# Changing a nanobody against a Ligilactobacillus ribosomal-domain protein

The target was the ribosomal protein eL8/eL30/eS12/Gadd45 domain-containing protein from Ligilactobacillus pobuzihii.

Target sequence: MRARKVITGTDTVLKQVRARQVVLVFVANNCAENTRKRFNDKCRSYDISLSQVYSEREISTAIGQKRSVIAVTDKGFGRKMLELLST

Starting nanobody (VHH), numbered sequentially rather than by an antibody scheme: QVQLVESGGGLVQAGGSLRLSCAVSGRTSSNYLMGWFRQAPGKEREFVATINGSGRGTLYADSVKGRFTISRDTAKNMVFLQMNSLKIEDTALYYCAVGDSSHIPLGFLDGVYDYWGQGTQVTVSS

Computed backbone of the complex, before any changes:
């Protein structure tokens, strides 16, 4: 069975941010302003990293579903992704 | 248009080493992502490693970290997977893949890759 390292969807990701079950959140850089603001505020509040380097098209293509928000749950991949994003 | 040909697979004893090669031909961007995936009998295809266009950004599955090294030769349009300390669990069909995405952080997801090779078999015996 394929291990899922990613969860998707605005409400699902927000729930897992509050539960501190995610390491890194990607919010599409062309998403609605209220969605961007919600995730910026929540990720800051729960000390979760957030990135907006991808458009909705890029996120959707990567996961095979139309989504504007995804989150990484795997600590190892999440930590490495944060390193790659800072360089 | 883009074609990928893997080579270097074979039979090897546990603890041994193999080096896989993937030659990329056809039109593609100069800054493209290259990855290795594998599929064992009866299992789903899984991510092994990926490398970005510059060759400096890499990501590895936990199961191979420290034992496998991905590298590329930009001049020859090739990507390599050096596999050391091979285990029986590493037995699989290994696929090379390329994507035009400029962002490596999502490179563990197979949806990022546009073109796939047919695979090369690696068999690790006791």

Every structure and binding effect described here was predicted by computer, and none was measured.

## Round 1: F108Y

F108Y gave a much worse predicted binder. In the starting design, F108 in the binder's CDR3 loop lay against target K5, V6, F77 and M81. Tyrosine added only a hydroxyl, which may have been costly to bury among these largely nonpolar neighbours. The variant had no reliable bound structure to confirm this, and the starting design was retained.

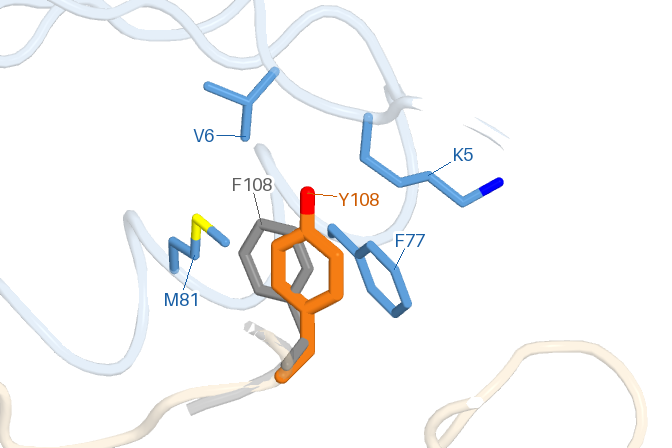
F108Y overlaid on the earlier pose near target K5, V6, F77 and M81, with the old side chain gray, the new one orange and target residues blue. Only one of the repeated predictions is pictured each time, with dashes for its possible hydrogen bonds; the text follows the consensus of the predictions, so the two can differ.

## Round 2: L109I

With L109I, predicted affinity worsened. CDR3 residue L109 had rested on A62 in a target helix. Isoleucine, equal in size but branched nearer the backbone, may have fitted that surface less well, although its placement was uncertain. Leucine stayed.

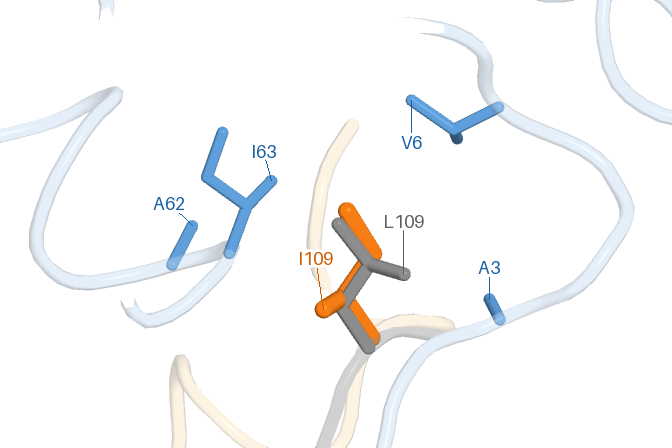
L109I beside target A3, V6, A62 and I63.

## Round 3: I104L

I104L was predicted to leave the nanobody about as able to bind. Either side chain at this CDR3 position touched target L84. Elsewhere, binder H103 lost its backbone hydrogen bond to target Y54, and binder L59 and L106 lost contact with target F77 and I70, respectively. The contacts did not explain why these losses cost so little. The change was not kept.

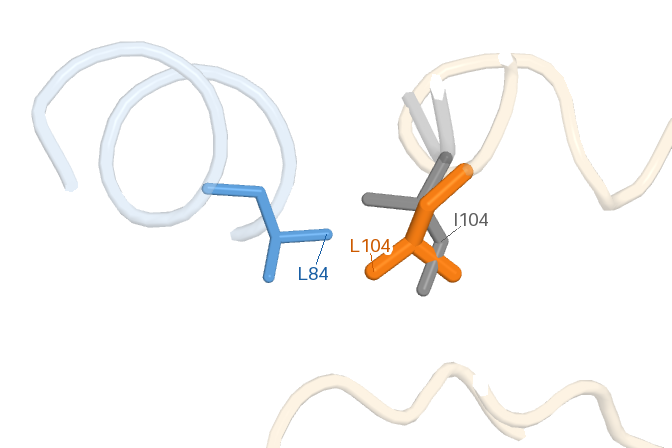
I104L beside target L84.

## Round 4: G111L

For G111L, the computed verdict was a loss. G111 in CDR3 had only grazed target T61 and A62. Leucine added nonpolar bulk that may have been ill suited to this edge of the site, but no dependable pose emerged to show why. Glycine was retained.

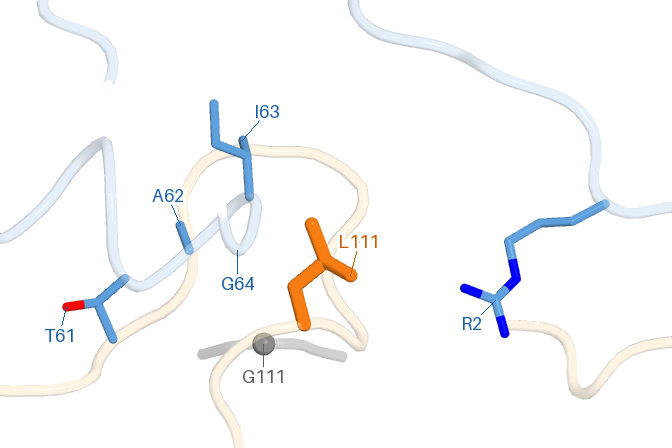
G111L overlaid on the earlier pose near target R2, T61, A62, I63 and G64.

## Round 5: L106N

The L106N variant was expected to bind far less strongly. CDR3 residue L106 had nestled against target F26, Y54 and I70. The shorter, polar asparagine was probably a poor match for this hydrophobic patch, though its own contacts could not be established. The starting design remained the best design so far.

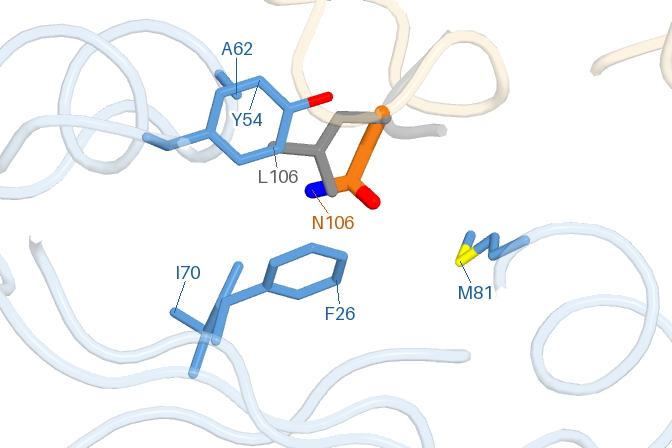
L106N overlaid on the earlier pose near target F26, Y54, A62, I70 and M81.

## Round 6: P105L

Introducing P105L greatly increased predicted affinity. Proline at this CDR3 position had touched target M81 and L85. Leucine kept both, reached target F26, Y54 and L84 as well, and formed a backbone hydrogen bond to Y54. Its neighbours also gained: binder H103 hydrogen-bonded to the backbone of target V53, and binder L106 made a backbone hydrogen bond to target Y54.

Proline restricts the backbone and lacks an amide hydrogen, so replacing it plausibly let the loop settle against the target while the longer side chain covered more hydrophobic surface. P105L was carried forward.

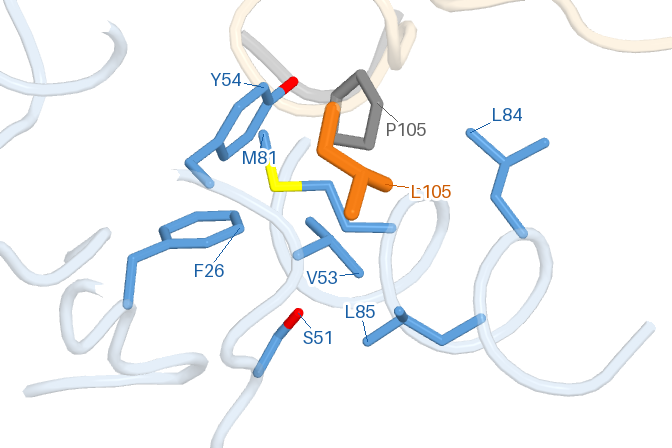
P105L among target F26, V53, Y54, M81, L84 and L85.

## Round 7: L105Y

L105Y made a better predicted binder than the leucine version. Tyrosine preserved the packing against target F26, Y54, M81, L84 and L85 and the backbone hydrogen bond to Y54, and extended to target V53. Its broad ring probably filled this hydrophobic site more completely. The Y105 variant became the best design so far.

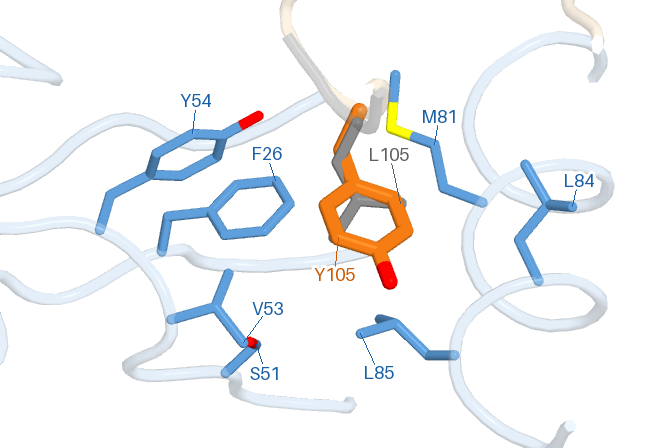
L105Y among target F26, V53, Y54, M81, L84 and L85.

## Round 8: S102R

With S102R, modelled affinity fell sharply. S102 in CDR3 had made no lasting contact with the target, whereas arginine formed a salt bridge with target E58 and a backbone hydrogen bond to target Y54. However, binder H103 lost its hydrogen bonds to target V53 and Y54 and its packing on V53. The new bonds apparently displaced a more valuable arrangement, and the change was dropped.

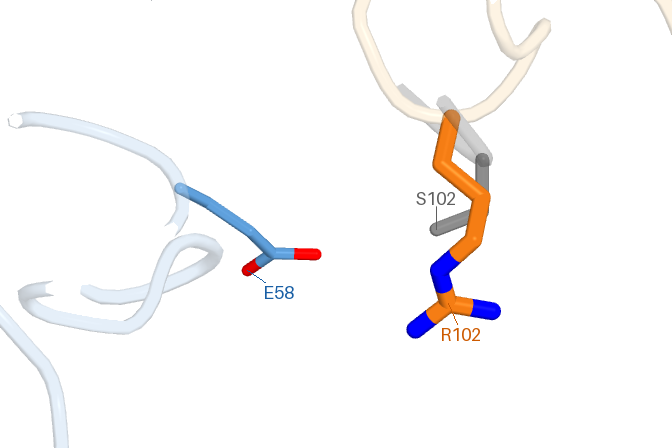
S102R beside target E58.

## Round 9: D100E

D100E was predicted to leave binding essentially as it was. Neither aspartate nor the longer glutamate at this CDR3 position engaged the target consistently, and the charge was the same, which probably explained the indifference. D100 was retained.

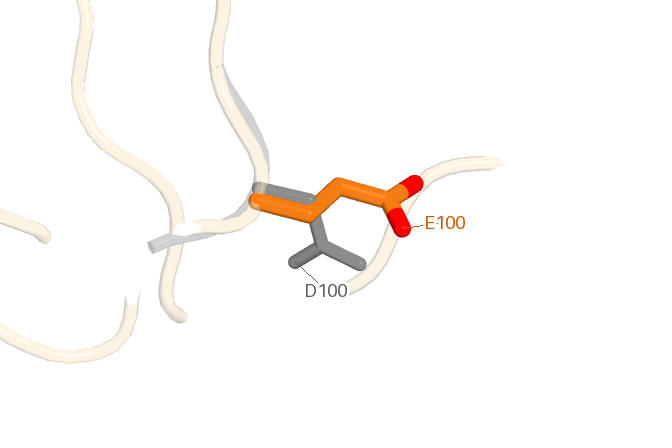
D100E, with no target residue near enough to be drawn.

## Round 10: I104F

The computed verdict on I104F was a loss. In the best design so far, I104 only brushed target Y54 and L84, while phenylalanine pressed against target M81 and L84. Binder L59 also reached M81, and binder S102 gained a backbone hydrogen bond to Y54.

Meanwhile, binder H103 exchanged its hydrogen bond to the backbone of target V53 for one to that of target E58, and stopped packing on V53 and Y54. The ring may have gained its contacts by pulling H103 out of place. Isoleucine stayed.

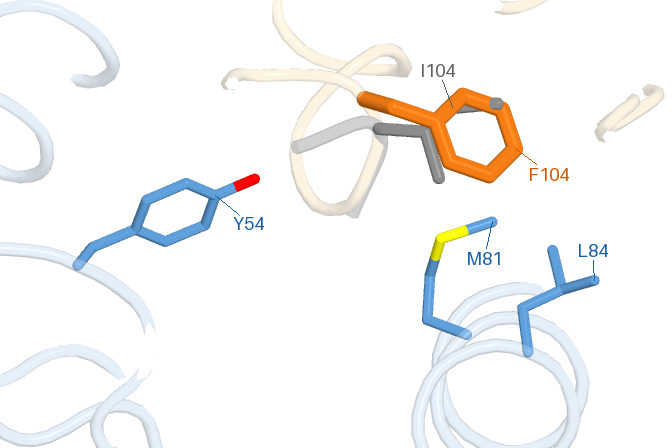
I104F beside target Y54, M81 and L84.

## Round 11: H103L

The H103L variant was expected to bind much less strongly. Histidine at this CDR3 position had both packed against and hydrogen-bonded to target V53 and Y54. Leucine touched target Y54 and E58 but made neither bond. Binder L106 also lost its backbone hydrogen bond to Y54, while binder S102 gained one. A purely nonpolar side chain seemed unable to hold the loop in the same alignment, and the change was discarded.

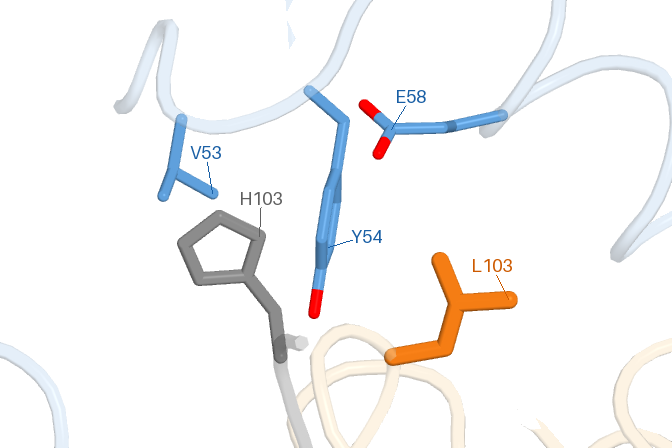
H103L beside target V53, Y54 and E58.

## Round 12: H103W

Introducing H103W greatly decreased predicted affinity. Tryptophan lay against target Y54, E58 and A62, giving up histidine's hydrogen bonds and its contact with target V53. Once again, a backbone hydrogen bond to Y54 passed from binder L106 to S102. Two different replacements had produced a similar rearrangement, suggesting that histidine's compact, polar ring mattered. H103 was kept.

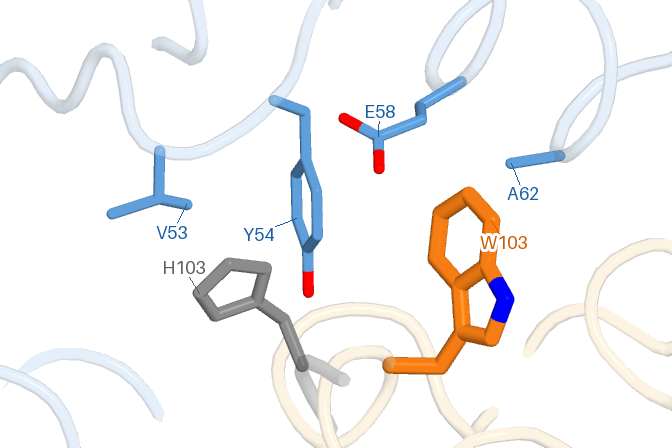
H103W beside target V53, Y54, E58 and A62.

## Round 13: L59W

L59W yielded a far worse predicted binder. L59 in CDR2 had rested on target F77 and K80, and tryptophan added M81 in the same helix. Binder T58 gained a backbone hydrogen bond to K80, and binder I104 settled on target L84.

In exchange, binder F47 lost target F77, binder Y105 lost target M81, and the salt bridge from binder D110 to target R2 disappeared. The bulky ring probably disturbed the fit of other residues sharing this helix. Leucine was retained.

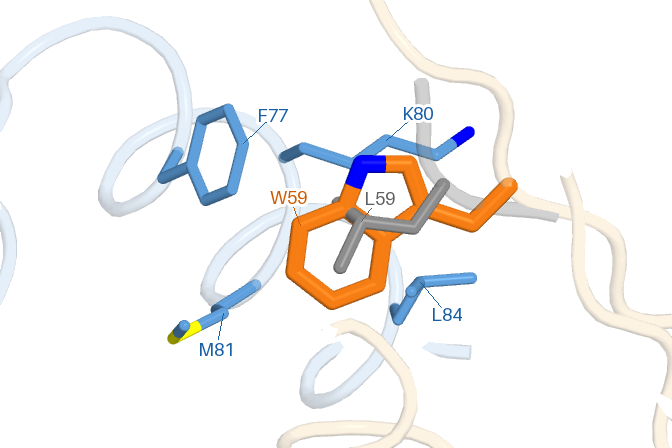
L59W beside target F77, K80, M81 and L84.

## Round 14: L106F

With L106F, predicted affinity worsened greatly. By now, L106 contacted target F26, Y54, A62 and I70 and made a backbone hydrogen bond to Y54. The variant could not be placed with confidence, but phenylalanine was plausibly too large or rigid for this space despite being hydrophobic. It was not kept.

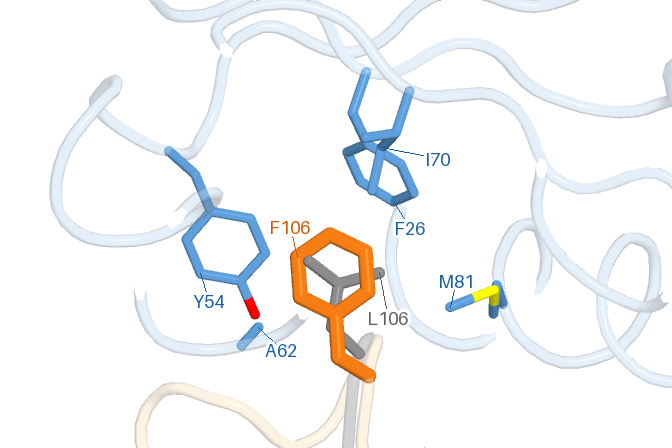
L106F among target F26, Y54, A62, I70 and M81.

## Round 15: G111N

G111N was modelled as leaving the nanobody roughly as able to bind. Where glycine had skimmed target T61 and A62, asparagine rested on A62, while binder D110 lost its salt bridge to target R2. These effects may have cancelled, or both may have been small. The position could apparently accept a side chain, although the comparison with G111L was imperfect because that round preceded the changes at 105. Glycine stayed.

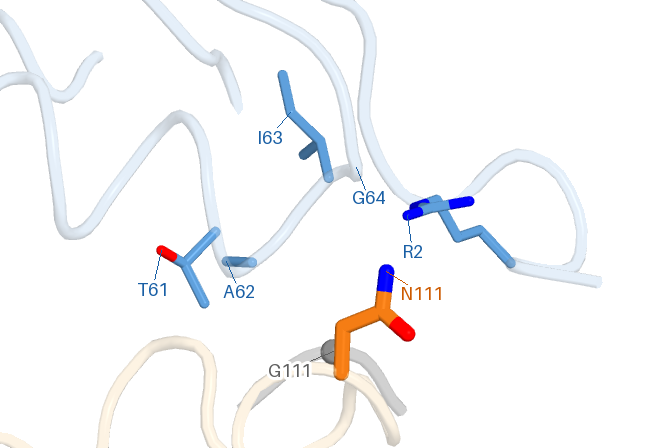
G111N near target R2, T61, A62, I63 and G64.

## Round 16: L106T

For L106T, the computed verdict was a large loss. Threonine, short and partly polar, probably could not replace leucine against target F26, Y54, A62 and I70, though no trustworthy pose was obtained. Together with L106N and L106F, this suggested a site selective for both shape and hydrophobicity. Leucine was retained.

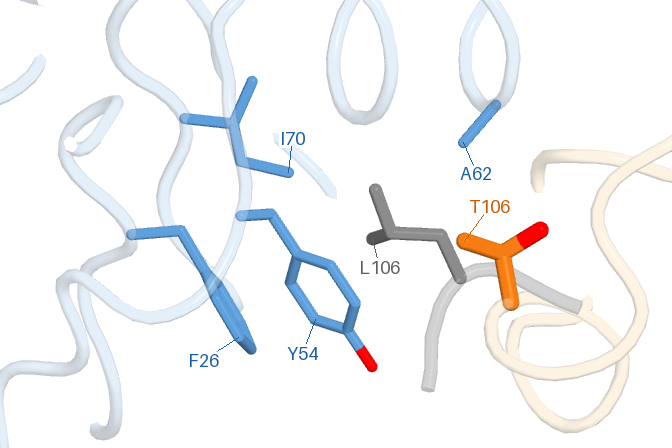
L106T among target F26, Y54, A62 and I70.

## The final design

The best design overall came from round 7. It differed from the start only by P105Y, reached through leucine, and was predicted to bind far better, with a confidently modelled interface.

Final sequence: QVQLVESGGGLVQAGGSLRLSCAVSGRTSSNYLMGWFRQAPGKEREFVATINGSGRGTLYADSVKGRFTISRDTAKNMVFLQMNSLKIEDTALYYCAVGDSSHIYLGFLDGVYDYWGQGTQVTVSS

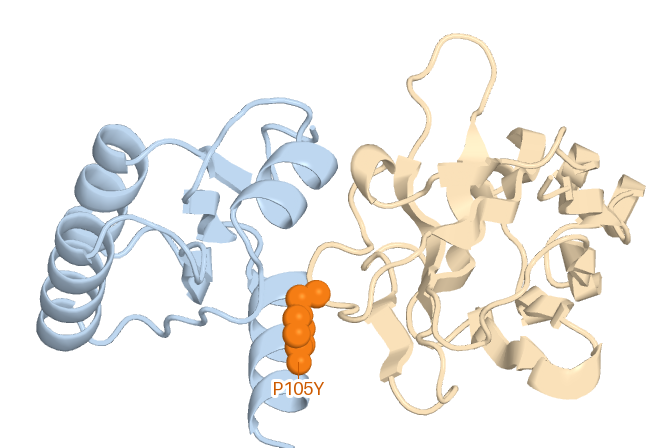
The whole final complex, with the target pale blue, the binder pale orange and the P105Y side chain as orange spheres.

## What this target wants from a binder

The predictions favored a CDR3 that combined hydrophobic packing with backbone hydrogen bonds to target Y54. Binder position 105 did best with a large side chain spanning target F26, V53, Y54, M81, L84 and L85: tyrosine surpassed leucine, which far surpassed proline. Position 103 favored histidine, bonded to target V53 and Y54, and position 106 favored leucine against target F26, Y54 and I70.

Further along the binder, phenylalanine was preferred at 108 against target V6, F77 and M81, and leucine at 109 against target A62. In CDR2, leucine at 59 shared target F77 with framework residue F47.

The predictions argued against polar or aromatic replacements at 106, a hydroxyl on the ring at 108, isoleucine at 109, leucine at 111 and bulky rings at 59 or 104. D100E, I104L and G111N were tolerated without benefit. New contacts were favored when they preserved the existing ones, especially those between binder H103 and target V53.